# Side-chain substitutions in a minibinder against a Spo0A-domain protein

The target is a sporulation initiation factor Spo0A C-terminal domain-containing protein from Evtepia gabavorous, and the sequence may cover just one of its domains. All structures and outcomes here are computed predictions, unverified by experiment.

Target sequence: MNAIIQDIMRPFGVTPRYAGFPMLVASVELYLEDPNRLSAVIDEIYKPAAKRCRCTSDNVERNIRTIIQQAWRKDPAKLREMAGYTLFTYPKVSEFIEIIAREAEKRKKSSV

Starting binder, 74 residues: NHPDEDDGTPFEEASPETRAAIDALVTEIRALAPKLPPRPRKEYLSQADDLRKDGNLSFLRFMLTEVRENVAAQ

Backbone model:
Amino acid sequence: MNAIIQDIMRPFGVTPRYAGFPMLVASVELYLEDPNRLSAVIDEIYKPAAKRCRCTSDNVERNIRTIIQQAWRKDPAKLREMAGYTLFTYPKVSEFIEIIAREAEKRKKSSV
Amino acid sequence: NHPDEDDGTPFEEASPETRAAIDALVTEIRALAPKLPPRPRKEYLSQADDLRKDGNLSFLRFMLTEVRENVAAQ
């Protein structure tokens, strides 16, 4: 999963050196384990991801939001394409987790 | 936390000069956003609040340019 998300994020200029990168990977993995976790994103995604990354749930949200903003500034057209629905502005963290998870699963199926 | 990015300093921890710059940008975005259709208006207003809290001055400048362009396209 880490390598796949690295490849997804590379065109946006996002590298594993971003503090939010391991938080995004953990959040995507938690979502893929149980998509219903997005119904309570703070308790079901941010808090478990924060435990894995040894930080706070606020840090997870803020640091992933920074990654989203970088991606939107760099190539908003590509992010709109990946979303597959209308994005007026950069997506929310919960929306971005779903977008990246969908793209990661798509690439995983294509690599066989 | 990112050496190669400008994610700012949280508003509560920023200098008075930086807080004033943030608030000036947020005020301008809040003045322009009502000129947009309801959905992009709501999105920009919500995101301006997040960016203010995060202290992300660089992205506020980018967002203001984006809002101006969208208003001009109306």

The binder's N-terminal segment lies against the target's Tyr18, Ala19 and Arg62, with binder Asp7 forming a salt bridge to that arginine. The binder's third helix runs from the target's Phe88–Tyr90 loop to an arginine-rich helix. Along the way, binder Gln47 hydrogen-bonds to the loop and binder Asp54 pairs with target Arg62 and Arg65. On the fourth helix, binder Phe59, Phe62 and Glu66 cover the target's Gln69, Trp72, Arg73 and Tyr90.

Each trial makes substitutions in the working design, the best binder so far, and is compared with it.

## Trial 1: Phe62→Met

Against the target, the Phe62→Met variant is predicted to perform worse than the working design. Phe62, on the binder's fourth helix, rests against target Trp72 and Arg73, whose flat side chains suit an aromatic neighbor. Flexible methionine may be a poor stand-in, but the variant has no reliable pose in which to check this. Phenylalanine stays.

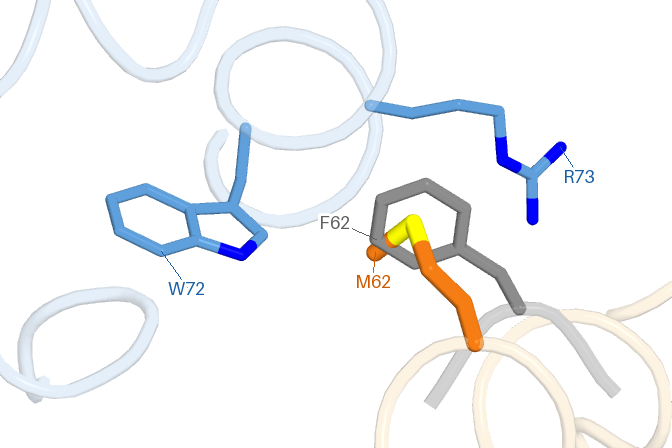
Phe62→Met near target Trp72 and Arg73, with the old side chain gray, the new one orange and target residues blue. Here and below, any dashes link polar atoms that lie close in one sampled model; the text counts only contacts that most of the models share.

## Trial 2: Phe59→Tyr

The outcome of Phe59→Tyr is a predicted gain in binding. Also on the fourth helix, the phenylalanine touches target Gln69, Arg73 and Tyr90. Tyrosine keeps Gln69 and Tyr90, while binder Phe62 loses contact with target Trp72. A hydroxyl may suit these fairly polar surroundings, although no new hydrogen bond appears to explain the gain. Tyr59 is carried forward.

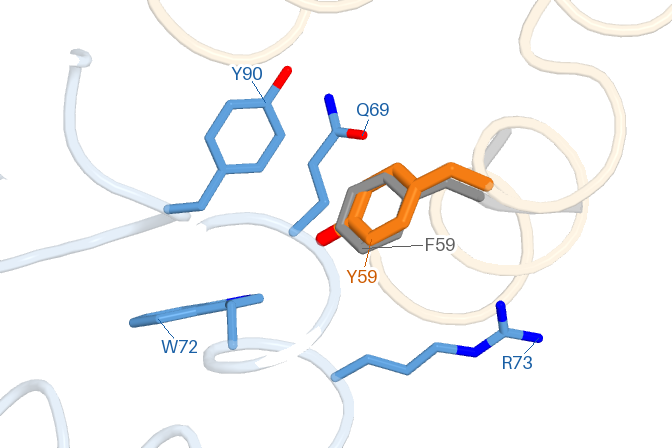
Phe59→Tyr with target Gln69, Trp72, Arg73 and Tyr90.

## Trial 3: Leu51→Phe

In the model, the Leu51→Phe variant performs far worse than the working design. Leu51, on the binder's third helix, only grazes target Gln69 and Tyr90. Such light contact need not mean there is room to spare, and a rigid ring may crowd the site. That remains an inference, since the variant cannot be placed with confidence. It is dropped.

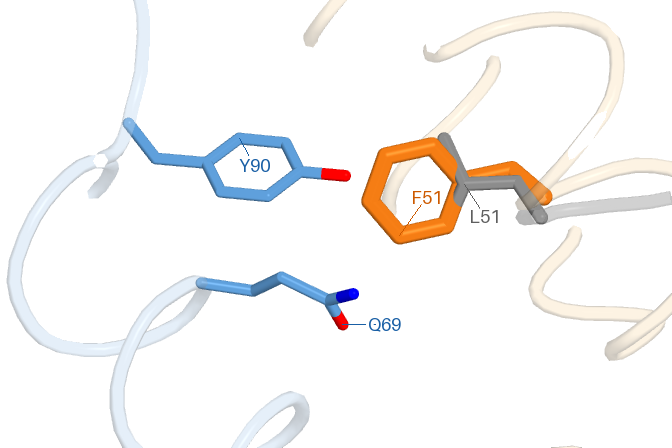
Leu51→Phe beside target Gln69 and Tyr90.

## Trial 4: Pro3→Val + Glu13→Gln

Applied to the working design, Pro3→Val + Glu13→Gln is predicted to be binding-neutral. Position 3 in the binder's first helix and position 13 in the following loop make no lasting target contact, before or after. Binder Asp7 loses a backbone hydrogen bond to target Arg62 at no evident cost. Neither substitution is kept.

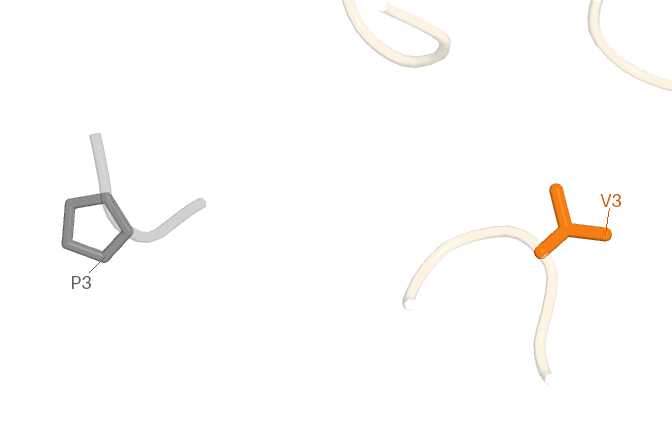
Pro3→Val, with the old binder laid onto the new pose and no target residue close enough to draw.

## Trial 5: Glu13→Gln

Alone, the Glu13→Gln variant shows essentially unchanged predicted binding. Replacing the acid with an amide removes a negative charge, but neither side chain engages the target from this loop. The working design keeps Glu13.

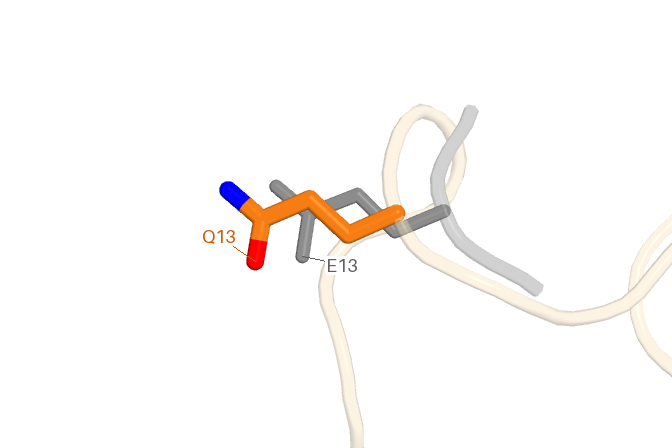
Glu13→Gln, with no target residue near enough to show.

## Trial 6: His2→Asn + Gln47→Glu

Introducing His2→Asn + Gln47→Glu is expected to lower binding. Gln47, on the binder's third helix, packs against target Thr89 and Tyr90, hydrogen-bonding to the former and to the latter's backbone. Glutamate, which cannot donate hydrogen bonds when charged, instead forms a salt bridge with target Arg65. The pose shifts, and binder Asp7, Asp50 and Asp54 lose contacts with the target's arginines.

Letting go of the loop is a plausible cause, but the N-terminal substitution also removes a faint contact with target Tyr18, and the effects cannot be separated. Both are discarded.

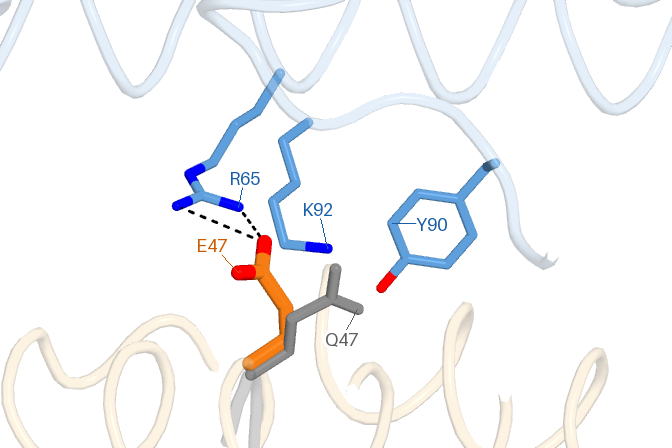
Gln47→Glu with target Arg65, Tyr90 and Lys92, the old binder laid onto the new pose.

## Trial 7: Leu51→Thr + Asn70→His

Against the target, the Leu51→Thr + Asn70→His variant is predicted to perform far better than the working design. Where leucine barely reaches the target, threonine hydrogen-bonds to its Gln69. Position 70, near the end of the binder's fourth helix, has no steady contact in either form. A small polar residue at 51 is the likelier explanation and fits the loss with phenylalanine, but it is not tested alone. Both substitutions join the working design.

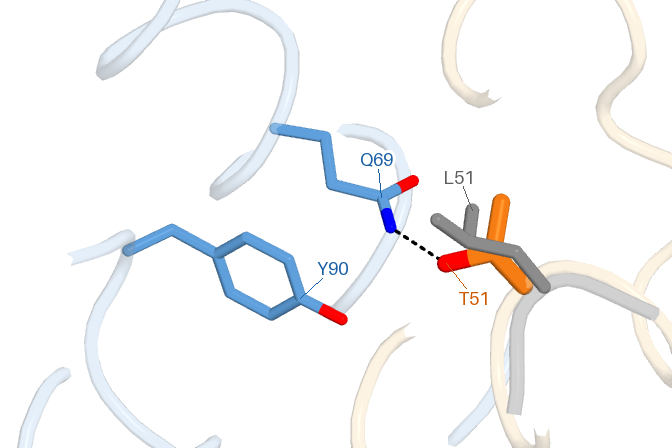
Leu51→Thr beside target Gln69 and Tyr90.

## Trial 8: His2→Ser + Gln47→Trp

The outcome of His2→Ser + Gln47→Trp is a large predicted loss of binding. Tryptophan still lies against target Thr89 and Tyr90, but makes neither of glutamine's hydrogen bonds. Binder position 2 has no stable contact before or after. This suggests that packing alone is insufficient at 47, although the serine may share responsibility. The pair is dropped.

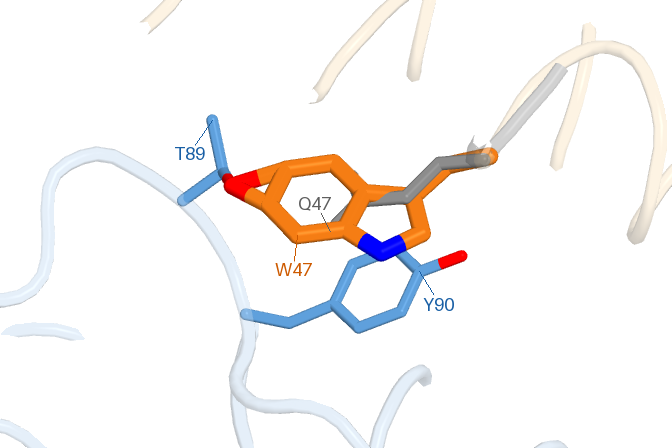
Gln47→Trp against target Thr89 and Tyr90.

## Trial 9: Asn56→Ser

The Asn56→Ser variant performs on par with the working design in the model. Asn56, in the loop between the binder's third and fourth helices, hydrogen-bonds to target Gln69, which the shorter serine only brushes. Binder Tyr59 meanwhile gains contact with target Arg73. The lost bond may be dispensable because binder Thr51 also engages Gln69. Asparagine stays.

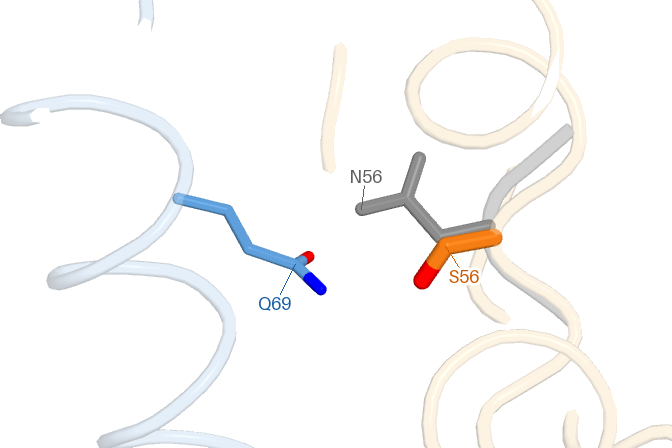
Asn56→Ser near target Gln69.

## Trial 10: Asp4→Asn + Asp50→Asn

Applied to the working design, Asp4→Asn + Asp50→Asn is binding-neutral in the prediction. Binder position 4 loses slight contacts with target Tyr18 and Thr66. On the third helix, Asn50 packs against target Arg65 as aspartate does, so charge seems unnecessary for this contact.

Elsewhere, binder Gln47 trades its hydrogen bond to target Thr89 for one from its own backbone to target Tyr90, and binder Tyr59 touches target Arg73. Neither substitution is adopted.

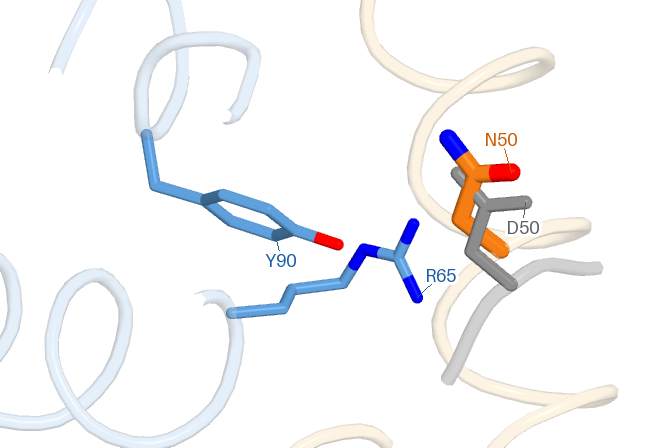
Asp50→Asn with target Arg65 and Tyr90.

## Trial 11: Pro40→Ala + Tyr59→His

The Pro40→Ala + Tyr59→His variant shows greatly reduced predicted binding. Pro40, early in the binder's third helix, sits against target Phe88, and alanine loses that contact. His59 keeps the packing with target Gln69 and Tyr90, and adds packing and a hydrogen bond with target Arg73. The loss could come from uncovering Phe88, from the smaller, more polar ring at 59, or from both. The pair is rejected.

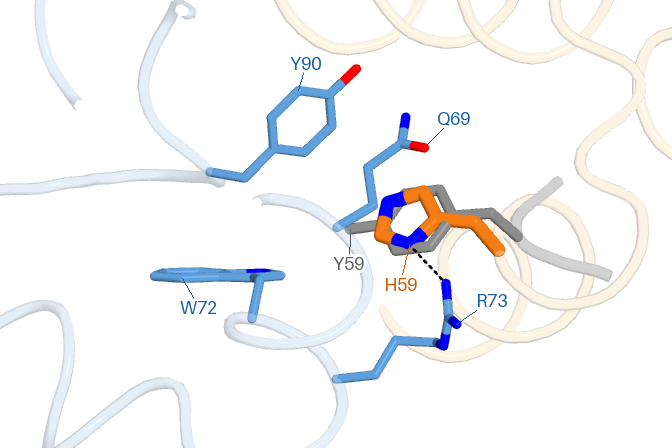
Tyr59→His among target Gln69, Trp72, Arg73 and Tyr90.

## Trial 12: Asp7→Arg

Introducing Asp7→Arg is predicted to raise binding. In the working design, this first-helix aspartate holds target Arg62 only through a backbone hydrogen bond. Arginine packs along target Arg62 and Thr66 and hydrogen-bonds to target Asn63 and Thr66. Binder Pro3 also settles against target Tyr18, binder Asp4 bonds to the backbone of target Ala19, and binder Tyr59 touches target Arg73.

The long side chain's reach and hydrogen-bond donors apparently outweigh placing two positive charges close together. Arg7 is carried forward.

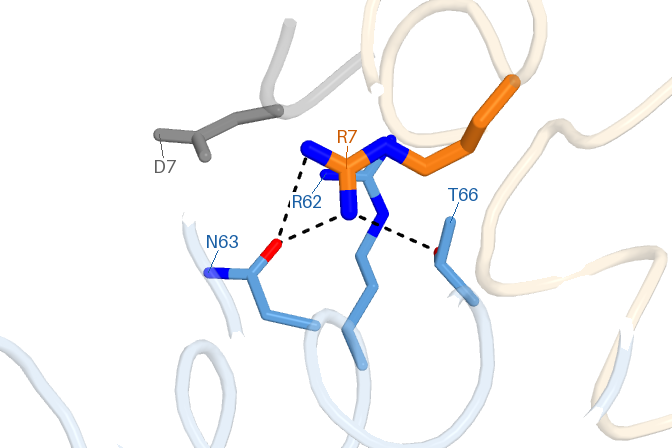
Asp7→Arg with target Arg62, Asn63 and Thr66, the old binder laid onto the new pose.

## Trial 13: Asp54→Trp

Against the target, the Asp54→Trp variant is predicted to perform far worse than the working design. At the end of the binder's third helix, Asp54 packs against target Arg62 and Arg65, with a backbone hydrogen bond to the first and a salt bridge to the second. Tryptophan only packs, against target Asp58 and Arg62, and binder Arg7 loses its bond to target Thr66. This positive patch probably needs the compact acid, which stays.

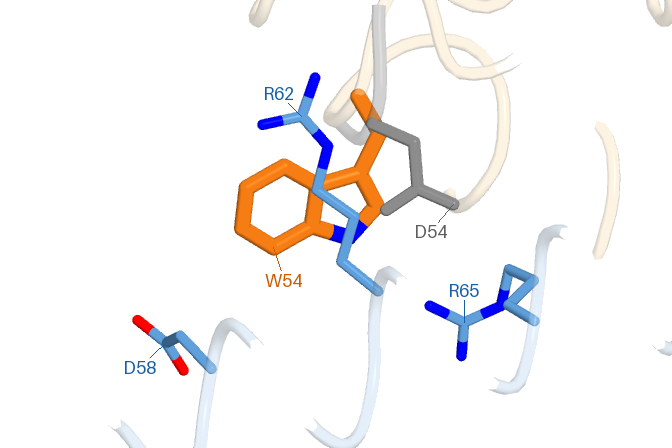
Asp54→Trp with target Asp58, Arg62 and Arg65.

## Trial 14: Gly8→Gln + Glu66→Arg

The outcome of Gly8→Gln + Glu66→Arg is a predicted loss of binding. In the binder's loop, Gly8 makes a backbone hydrogen bond to target Arg62 that glutamine lacks. On the fourth helix, Glu66 accepts a hydrogen bond from target Trp72, whereas arginine loses it and approaches the like-charged target Arg80.

The pose moves, pulling binder Arg7 from target Arg62 and Asn63, though binder Glu43 gains a bond to target Thr89. Either substitution could be responsible, and neither is kept.

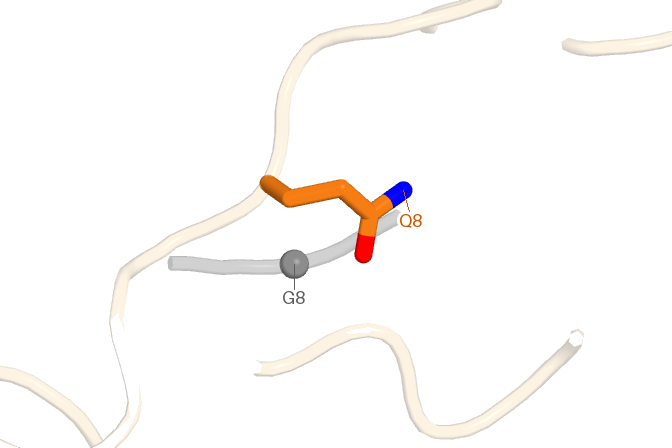
Gly8→Gln, with no target residue within drawing distance.

## Trial 15: Gln47→Tyr

The Gln47→Tyr variant performs about as well as the working design in the model. Tyrosine packs against target Thr89, Tyr90 and Lys92 and hydrogen-bonds to the backbones of the last two. Binder Glu66 and His70 gain bonds to the same target loop, while binder Thr51 loses one to target Tyr90 and binder Tyr59 leaves target Arg73.

Unlike glutamate and tryptophan, tyrosine preserves the bond to the Tyr90 backbone, which may be why it is tolerated. With no clear gain, Gln47 stays.

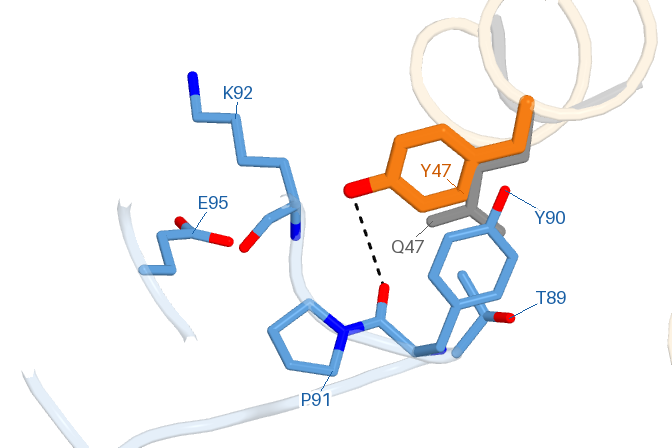
Gln47→Tyr beside target Thr89, Tyr90, Pro91, Lys92 and Glu95.

## Trial 16: His70→Phe

Applied to the working design, His70→Phe is expected to be binding-neutral. Binder His70 skims target Phe88, and phenylalanine packs against it more fully. The added contact between rings seems to count for little at this edge of the interface. His70 remains.

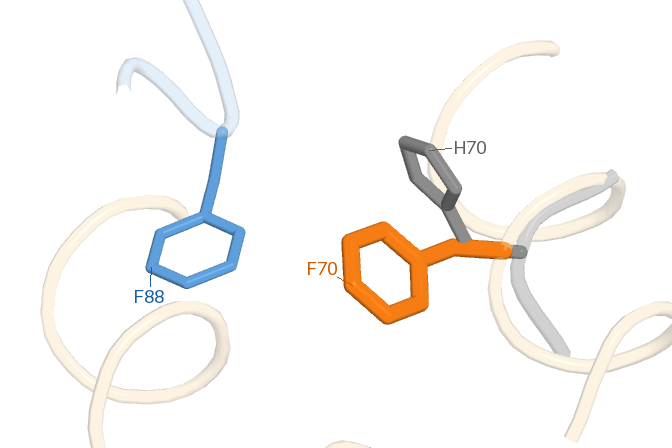
His70→Phe next to target Phe88.

## Trial 17: Pro3→Thr

The Pro3→Thr variant shows about the same predicted binding. Binder Pro3 now rests on target Arg17 and Tyr18, which threonine touches only lightly. Binder Tyr59 also loses contact with target Arg73. Both contacts appear to contribute little, and proline is retained.

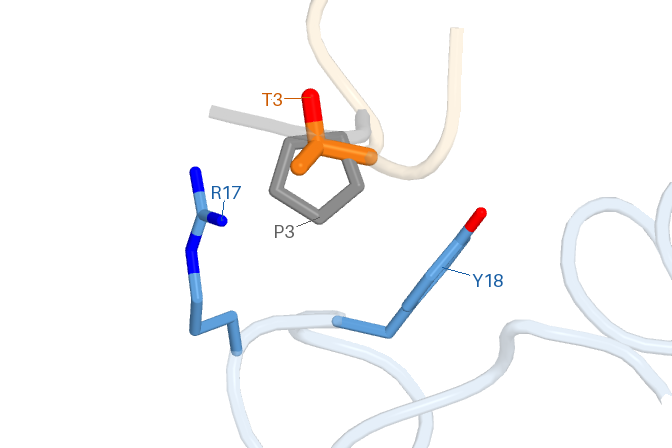
Pro3→Thr near target Arg17 and Tyr18.

## Trial 18: Pro40→Tyr

Introducing Pro40→Tyr is predicted to leave binding intact. Like proline, tyrosine at this binder position packs against target Phe88. Either ring seems able to cover that hydrophobic side chain, and the larger one brings no clear benefit. Pro40 stays.

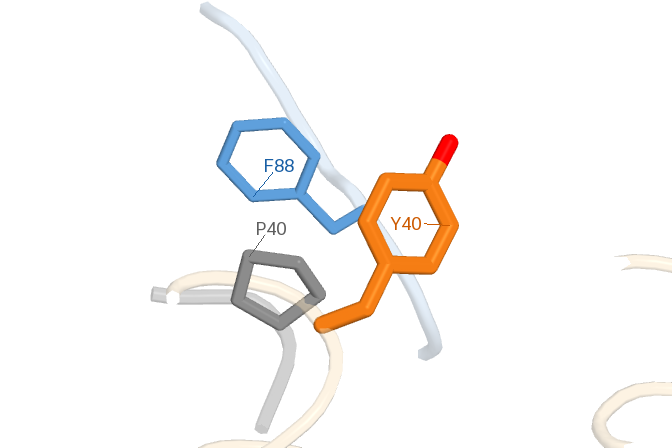
Pro40→Tyr against target Phe88.

## The resulting design

The best design is the one from trial 12, carrying Asp7→Arg + Leu51→Thr + Phe59→Tyr + Asn70→His. It is predicted to bind far better than the starting design, and its interface is modelled with confidence.

Final binder: NHPDEDRGTPFEEASPETRAAIDALVTEIRALAPKLPPRPRKEYLSQADDTRKDGNLSYLRFMLTEVREHVAAQ

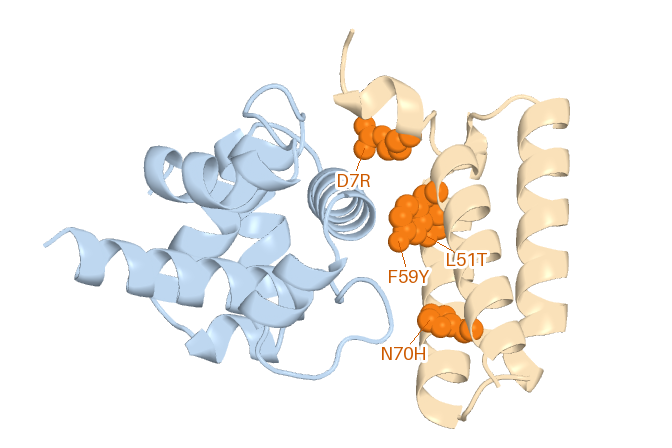
The whole final complex, with the target pale blue, the binder pale orange and side chains that differ from the start as orange spheres.

## What this target wants from a binder

Along the target's arginine-rich helix, the predictions favor well-placed polar groups. Binder Asp54 supplies an acid for target Arg65, while binder Arg7 reaches target Asn63 and Thr66 despite the positive charge nearby. A small hydrogen-bonding residue such as threonine appears to suit binder position 51, facing target Gln69 and Tyr90. Bulky aromatics are best avoided at 51 and 54.

On the binder's fourth helix, the predictions favor aromatic rings: tyrosine at 59 against target Gln69 and Tyr90, and phenylalanine rather than methionine at 62 against target Arg73.

At the target's Phe88–Tyr90 loop, they favor glutamine or tyrosine at binder position 47 to hydrogen-bond to the backbone, and proline or tyrosine at 40 to cover Phe88. Binder Gly8 and Glu66 are also worth preserving for their bonds to target Arg62 and Trp72. The evidence against replacing them, like that against Ala40, Glu47, Trp47 and His59, comes only from paired substitutions.

Binder positions 3, 4, 13, 50, 56 and 70 tolerate the neutral substitutions described, with little change in predicted binding. Overall, the predictions favor keeping the central hydrogen bonds and salt bridge over adding bulk.